The target is a Myxococcota protein containing a co-chaperone DjlA N-terminal domain. Its binding site is mostly helical, with some loop residues, and mixes hydrophobic side chains with charged ones.

Target sequence: MADSQFLTVIRIWAAMAWADGVLAEAEASALRRLISGAQLDEAEAEKARSFLESRTELGDDGLAEMSPDAKQGIYKAACRMAALDREVAQSERTMLVKLRDALGLSLDSAREIEAGVPGVTVS

The binder is an antibody Fv, which starts as: VH: QVQLVQSGAEVKKPGSSVKVSCKASGYILDDDFIHWVRQAPGQGLEWMGEILPVSHLTDYNQRFKGRVTITADESTSTAYMELSSLRSEDTAVYYCARLIYSEPFEDSIWGQGTLVTVSS VL: DIVMTQTPLSLSVTPGQPASISCRSSQSLLASDGNNRLHWYLQKPGQSPQLLIYEASNRASGVPDRFSGSGSGTDFTLKISRVEAEDVGVYYCMQSYKRPLTFGQGTKLEIK

This is the structural model for those sequences.
């Protein structure tokens, strides 16, 4: 069974937060807020809470089904997560490139989104 | 102070559309869900749908599928609900809300409501 | 859809006396984390609804301790230990266990 779109966004956000192997408290707090508000079913809620416990893989499950606006929003959310603690590690930049490509975003679109998020430089 | 401020009352003809705005102030409208709930005169509350503004992901009550569109503009911290093909039965007060409790807030936040009157 | 049924639909209470409102769901609202996805709202005359109780039993910020919620699974109760004039309005239960989110019909509280 494919993950819901809300769980998919939470997974991507978690993968960005864990990119350097550390989940900072600011990132954990943002993840808890998303999980609480998403009101996932029991199976998905347990899966989402596990994202707080250990490193989460980015993956591409569910991305193809999303609308163009959702794809742009997800990339922007990932950029914001990478910049939450003002440290954008190489591992986070690498994951942003992978995400951009998996979403099918053009370089121009991705650069416009990055420009709207302080402190993000992917290339 | 955290608030949701909605656009003003509207009078519409059957068959037209209405778009209600909901502007967040005192916090960032990014990582929390915004819900839309309506209330016909003298009646109870009916959930219409929701949006997660950061991702633009939406979910709609099946009763409104095809007629309701929920959007958000993160740069202005504003969510929108558009209801098309209006009927007299759509006369109601429309609320935007952070309906579900979430940290660090231990309460919900509701807009003041927008009366939409559909009449010929 | 999960059907939420409130009883009574109307309630007239002498100031200082207790009030009790029942909410029943067509299926269990108990999530795997042990919390019930059931919430209570009050809509005072001319106002937007406001959260009173979240997850069956937790008072929202600023809600007086005369309000309490209880219950689990499919049966829930909102109690007001001593009704005051400011408690007038319509009380709604709402479930967030499964989409679409659904409300009870409402219970109108009046002072007699």
């Amino acid at each position: 069974m494919a993950d819901s779109q809300f769980l998919t966004v939470i997974r991507i956000w978690a993968a960005m937060a864990w990119a350097d192997g550390v989940l900072a408290e600011a990132e954990a707090s943002a993840l808890r807020r998303l999980i609480s508000g998403a009101q996932l079913d029991e199976a998905e809620a347990e899966k989402a809470r596990s994202f707080l416990e250990s490193r989460t893989e980015l993956g591409d499950d569910g991305l193809a089904e999303m609308s163009p606006d959702a794809k742009q929003g997800i990339y922007k959310a990932a950029c914001r997560m990478a910049a939450l603690d003002r440290e954008v590690a190489q591992s986070e930049r690498t994951m942003l490139v992978k995400l951009r490509d998996a979403l099918g975003l053009s370089l121009d679109s991705a650069r416009e989104i990055e420009a709207g998020v302080p402190g993000v430089t992917v290339s | 102070q955290v608030q949701l401020v909605q656009s003003g009352a509207e009078v519409k003809k059957p068959g037209s559309s209405v778009k209600v705005s909901c502007k967040a102030s005192g916090y960032i409208l990014d990582d929390d869900f915004i819900h839309w709930v309506r209330q016909a005169p003298g009646q109870g509350l009916e959930w219409m749908g929701e949006i997660l503004p950061v991702s633009h992901l939406t979910d709609y009550n099946q009763r409104f599928k095809g007629r309701v569109t929920i959007t958000a503009d993160e740069s202005t911290s504003t969510a929108y609900m558009e209801l098309s093909s209006l009927r007299s039965e759509d006369t109601a007060v429309y609320y935007c809300a952070r309906l579900i409790y979430s940290e660090p807030f231990e309460d919900s936040i509701w807009g003041q409501g927008t009366l939409v009157t559909v009449s010929s | 859809d999960i059907v939420m049924t409130q009883t009574p639909l109307s309630l007239s209470v002498t100031p200082g006396q207790p009030a009790s409102i029942s909410c029943r769901s067509s299926q269990s609202l108990l999530a795997s984390d042990g919390n019930n996805r059931l919430h209570w709202y009050l809509q005072k005359p001319g106002q937007s609804p406001q959260l009173l109780i979240y997850e069956a039993s937790n008072r929202a910020s600023g809600v007086p301790d005369r309000f309490s919620g209880s219950g689990s699974g499919t049966d829930f109760t909102l109690k007001i230990s001593r009704v005051e004039a400011e408690d007038v309005g319509v009380y709604y239960c709402m479930q967030s266990y499964k989409r679409p989110l659904t409300f009870g019909q409402g219970t109108k509280l009046e002072i007699k």

Binder residues are marked HC (heavy chain) or LC (light chain) and numbered sequentially along each chain; unmarked residues belong to the target. All structures and binding effects here are computed estimates that experiments would have to confirm. Each candidate is built on and compared with the best so far, called the working design.

With HC phenylalanine 33 to asparagine and HC valine 54 to phenylalanine, predicted binding worsens. HC Phe33 normally rests on Phe6, Gly37 and Ala38, and HC Val54 on Trp13 and Ala77. The candidate has no reliable modelled pose, so lost aromatic packing and crowding near Trp13 are only possible explanations.

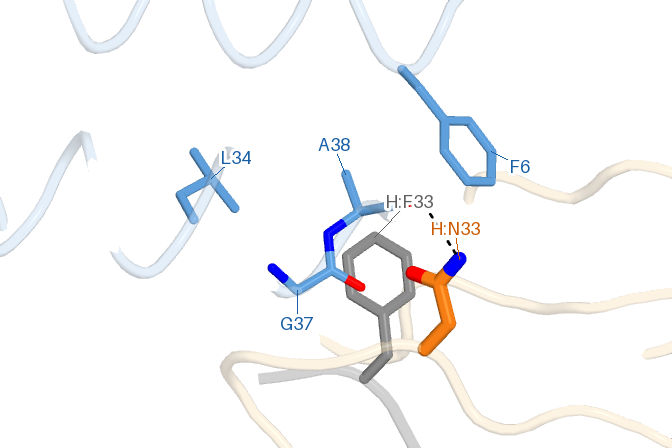
HC phenylalanine 33 (gray) to asparagine (orange), with target Phe6, Leu34, Gly37 and Ala38 in blue. Here and below, any dashes link polar atoms that lie close in one sampled model; the text follows the consensus of the predictions, so the two can differ.

For HC aspartate 30 to tyrosine with LC arginine 37 to asparagine, predicted association is on par with the working design, which is kept. The tyrosine trades a salt bridge to Arg80 for packing against it, while the asparagine removes a positive charge near Arg49. Losses and gains may cancel.

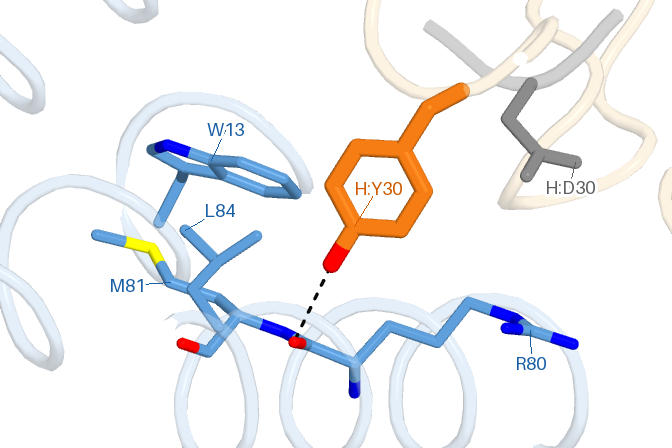
HC aspartate 30 to tyrosine, near Trp13 and Arg80.

Where HC phenylalanine 33 to histidine accompanies HC histidine 56 to lysine, computed affinity falls sharply. Lysine might seem suited to Asp69, which HC His56 touches, but the complex cannot be placed with confidence. A more polar ring beside Phe6 is one plausible cost.

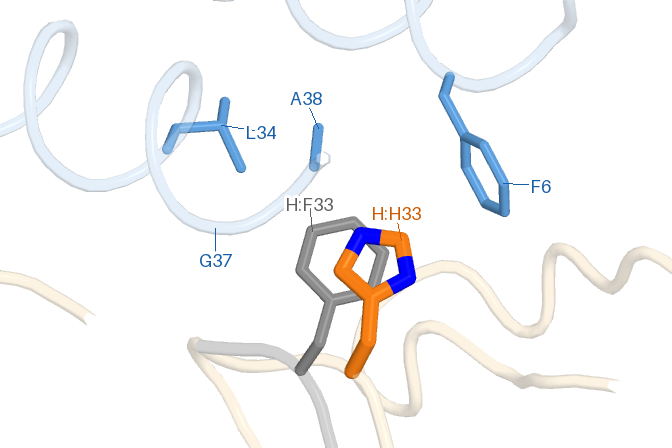
HC phenylalanine 33 to histidine, beside Phe6, Gly37 and Ala38.

The candidate bearing HC leucine 52 to tyrosine and HC histidine 56 to lysine is predicted to engage far less tightly than the working design. HC Leu52 lies against Leu34, where tyrosine may be too bulky. No dependable pose confirms this, and the lysine, shared with the previous candidate, could equally be responsible.

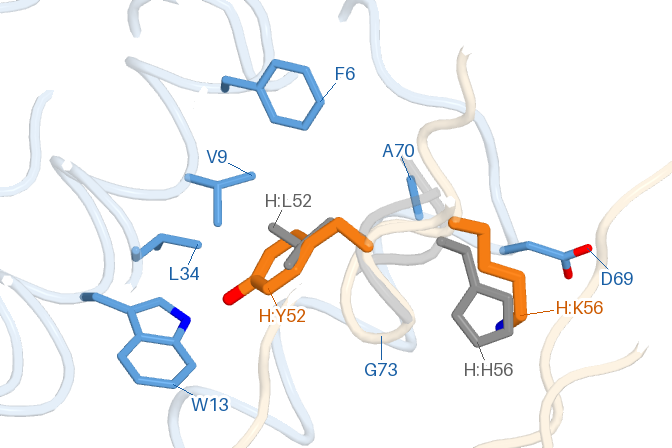
HC leucine 52 to tyrosine and HC histidine 56 to lysine, with Trp13, Leu34 and Asp69.

The modelled effect of HC leucine 52 to asparagine with HC proline 104 to leucine is strongly detrimental. Asparagine puts a polar group where leucine meets Leu34. HC Pro104 only grazes Arg33, though its rigidity may shape its loop. The pose is too uncertain to test either idea.

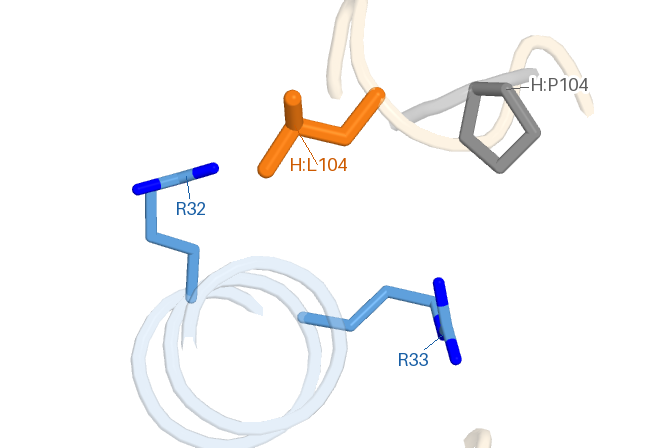
HC proline 104 to leucine, overlaid on the working design's pose near Arg32 and Arg33.

HC histidine 56 to phenylalanine with LC leucine 30 to arginine brings no real change in predicted binding. The phenylalanine keeps the Asp69 contact and adds Gly73, while the arginine merely brushes Glu42. Extra contact need not mean a better design, and neither replacement is kept.

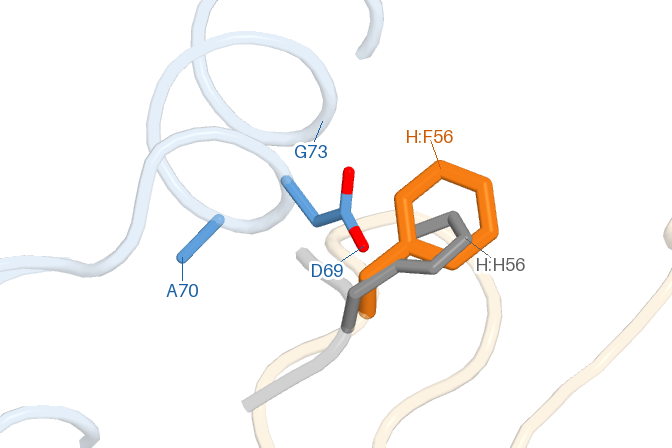
HC histidine 56 to phenylalanine, beside Asp69, Ala70 and Gly73.

With HC serine 55 to valine and HC leucine 57 to isoleucine, predicted binding improves greatly. The serine packs only against Val9, whereas valine also reaches Trp13, Ala70, Gly73 and Ile74, apparently filling a hydrophobic hollow that suits a hydroxyl poorly. The isoleucine keeps Gln5 and Phe6 and exchanges Val9 for Met66. Elsewhere, HC His35 gains a hydrogen bond to the Gly37 backbone and HC Leu52 shifts from Leu34 to Trp13. This candidate becomes the working design.

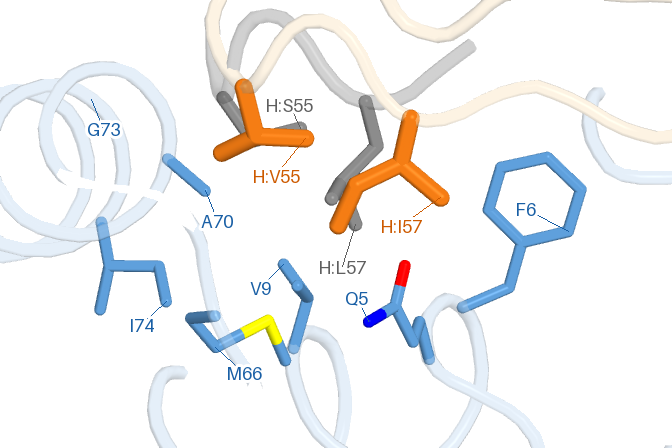
HC serine 55 to valine and HC leucine 57 to isoleucine, among Phe6, Val9, Met66 and Ile74.

For HC arginine 98 to tyrosine with LC serine 32 to arginine, computed association is disfavored. The charges look helpful: a repulsion near Arg33 disappears, and LC Arg32 trades the serine's hydrogen bond to Arg49 for a salt bridge to Glu46. However, the Gly37 hydrogen bond and some packing on Trp13 and Met66 are lost, which may outweigh those gains.

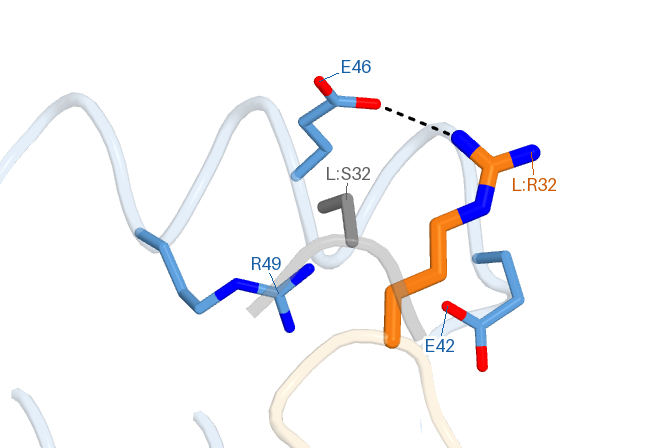
LC serine 32 to arginine, near Glu42, Glu46 and Arg49.

Where HC valine 55 to serine and HC isoleucine 57 to valine are made, predicted affinity drops. Serine only skims the hollow, and the shorter HC Val57 touches Val9 instead of Met66. Both remove nonpolar bulk, probably leaving this patch underfilled.

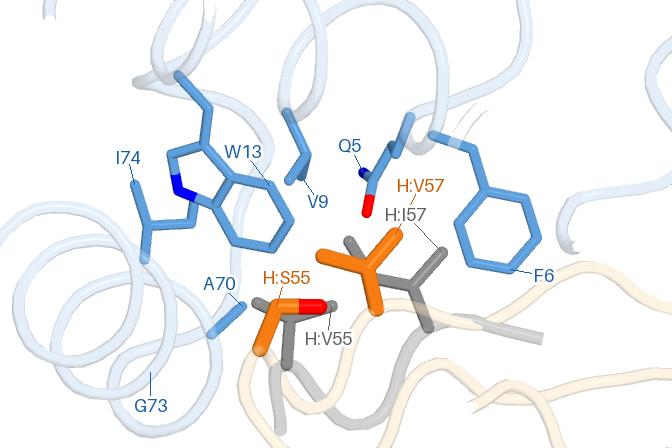
HC valine 55 to serine and HC isoleucine 57 to valine, with Phe6, Val9, Trp13 and Ile74.

The candidate bearing HC isoleucine 57 to leucine and HC serine 102 to aspartate is expected to engage less tightly. Leucine matches isoleucine in size but misses Met66, suggesting that branching matters. The aspartate still hydrogen bonds to Ser36 but loses the serine's bond to the Arg32 backbone, so either replacement could contribute.

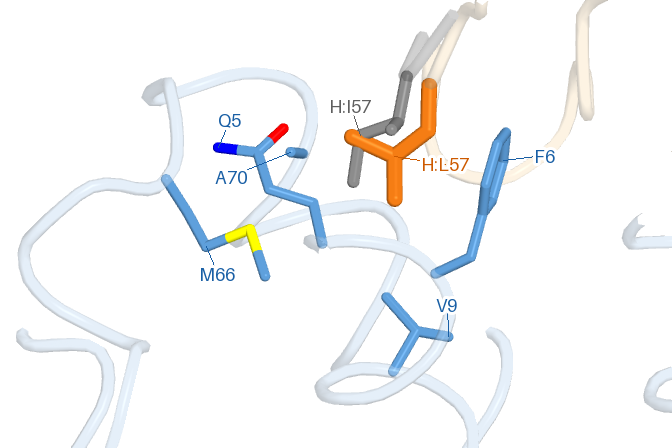
HC isoleucine 57 to leucine, among Gln5, Phe6, Val9 and Met66.

The computed effect of HC valine 54 to isoleucine with HC tyrosine 101 to serine is neutral. Isoleucine keeps Trp13 and Gly73 and adds Lys76 and Ala77. The serine, like the tyrosine, hardly meets Ser36, so that ring may have been contributing little. The working design stands.

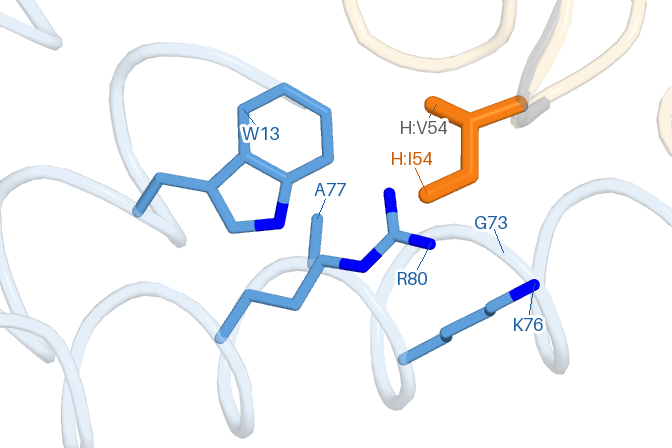
HC valine 54 to isoleucine, beside Trp13, Gly73, Lys76 and Ala77.

HC aspartate 59 to leucine with LC aspartate 33 to glutamine leaves predicted binding about the same. Leucine sits against Phe6 as the aspartate does, and glutamine adds a hydrogen bond to the existing Arg49 contact. Neither negative charge appears essential, but the replacements are not carried forward.

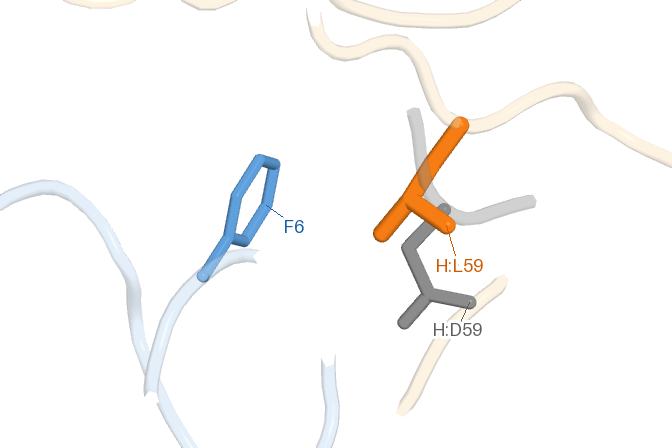
HC aspartate 59 to leucine, next to Phe6.

With HC aspartate 30 to serine and HC valine 55 to alanine, predicted binding worsens. Salt bridges to Lys76 and Arg80 give way to a hydrogen bond to Arg80, and alanine reaches only Val9. Weaker charge pairing and an emptier hollow are both likely costs.

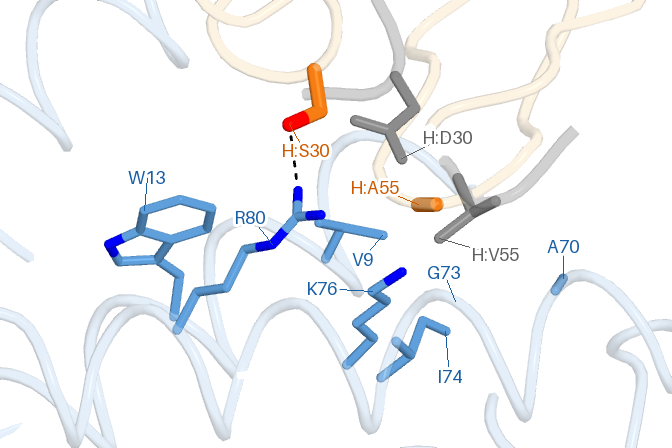
HC valine 55 to alanine and HC aspartate 30 to serine, with Val9, Trp13, Lys76 and Arg80.

For HC valine 55 to glutamine with LC arginine 37 to tryptophan, modelled association is strongly disfavored. Glutamine retains only Val9 and Ile74, and its long polar side chain probably suits the hollow badly. The tryptophan leans on Ser36 but gives up the arginine's salt bridge to Glu42.

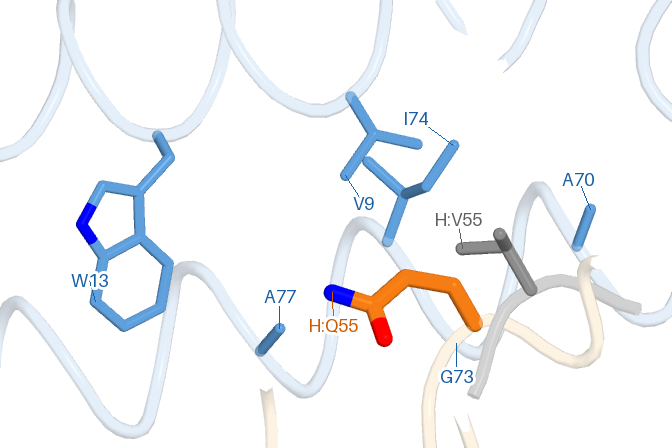
HC valine 55 to glutamine, among Val9, Trp13, Ala70 and Ile74.

Where HC valine 55 to isoleucine joins LC arginine 37 to histidine, predicted affinity falls steeply. No trustworthy pose emerges. One extra carbon may overfill the hollow, but this candidate, like the previous one, also removes the arginine that pairs with Glu42.

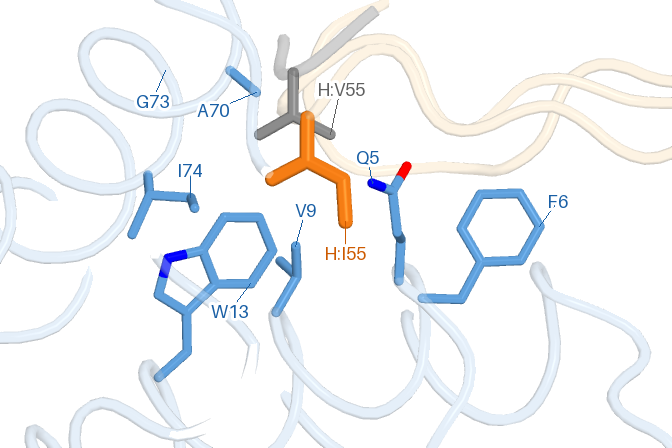
HC valine 55 to isoleucine, overlaid on the working design's pose near Val9, Trp13 and Ile74.

The candidate bearing HC tyrosine 101 to phenylalanine and HC proline 104 to glutamate is predicted to engage far more tightly. Where the tyrosine only grazes Ser36, phenylalanine settles against Gln39. The proline has no lasting contact, but glutamate forms a salt bridge with Arg32, despite the nearby negative Glu25. HC Phe105 also gains packing on Arg32, and the HC Leu99 backbone bonds to Gln39. The whole loop seems better seated, although neither replacement can be credited alone. Both enter the working design.

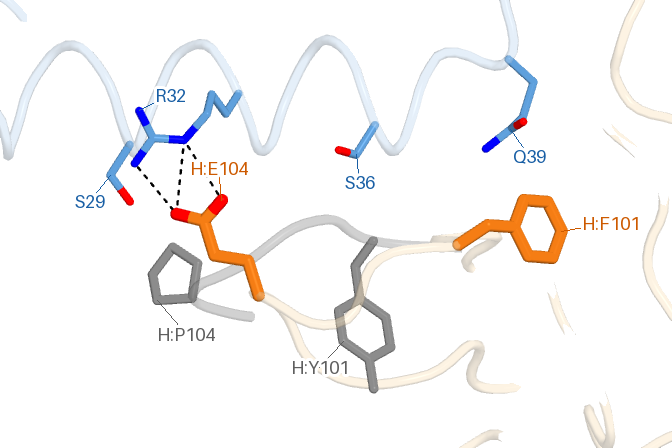
HC proline 104 to glutamate and HC tyrosine 101 to phenylalanine, with Arg32, Ser36 and Gln39.

The predicted effect of HC valine 54 to leucine with HC isoleucine 57 to valine is detrimental. Leucine leaves Trp13 and Gly73 for Ala77, while valine loses Met66 and Ala70. Both changes suggest a looser fit against the helices.

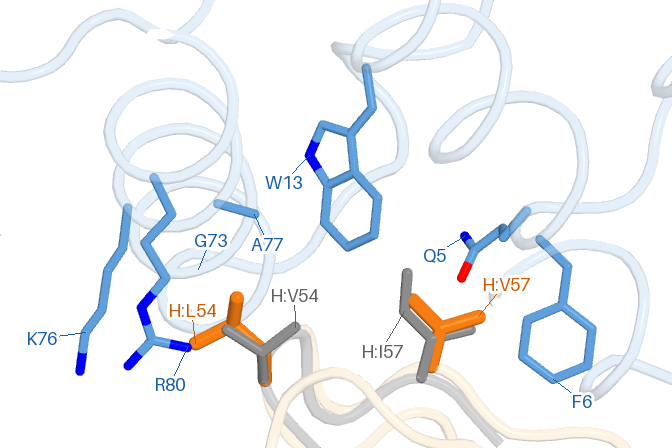
HC isoleucine 57 to valine and HC valine 54 to leucine, near Gln5, Phe6, Trp13 and Ala77.

The best design overall carries HC serine 55 to valine, HC leucine 57 to isoleucine, HC tyrosine 101 to phenylalanine and HC proline 104 to glutamate. It is predicted to bind far better than the start, with a confidently modelled interface.

Its sequence: VH: QVQLVQSGAEVKKPGSSVKVSCKASGYILDDDFIHWVRQAPGQGLEWMGEILPVVHITDYNQRFKGRVTITADESTSTAYMELSSLRSEDTAVYYCARLIFSEEFEDSIWGQGTLVTVSS VL: DIVMTQTPLSLSVTPGQPASISCRSSQSLLASDGNNRLHWYLQKPGQSPQLLIYEASNRASGVPDRFSGSGSGTDFTLKISRVEAEDVGVYYCMQSYKRPLTFGQGTKLEIK

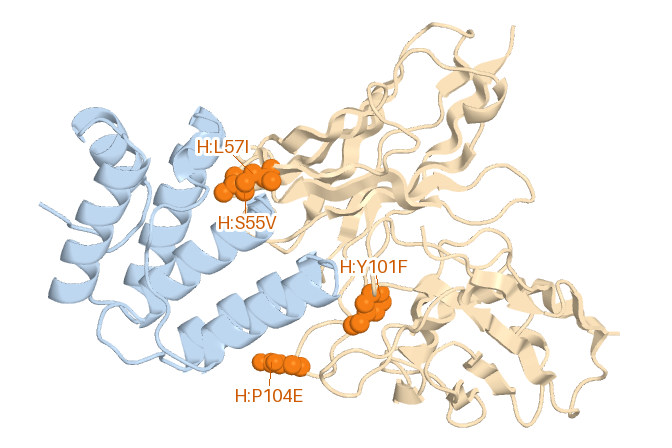
The final complex, with the target pale blue, the binder pale orange and the replaced side chains as orange spheres.

Because replacements always come in pairs, the preferences of single positions are inferences. The predictions favor a closely fitted hydrophobic core: HC Phe33 against Phe6 and Leu34, HC Leu52 on Trp13, valine or isoleucine at HC 54, valine at HC 55 between Trp13 and Ile74, and isoleucine at HC 57 reaching Met66. They also favor HC Phe101 on Gln39 together with HC Glu104 opposite Arg32. Around these, the model pairs acidic HC residues 30 to 32 with Lys76, Arg80 and Arg33, and basic LC Arg37 and LC Arg99 with Asp41, Glu42 and Glu44, though a salt bridge alone does not guarantee a gain.

The predictions disfavor candidates with polar replacements at HC 33 or HC 52, lysine at HC 56, leucine or valine at HC 57, or a smaller, larger or more polar residue than valine at HC 55. In this core, side-chain shape appears to matter as well as hydrophobicity.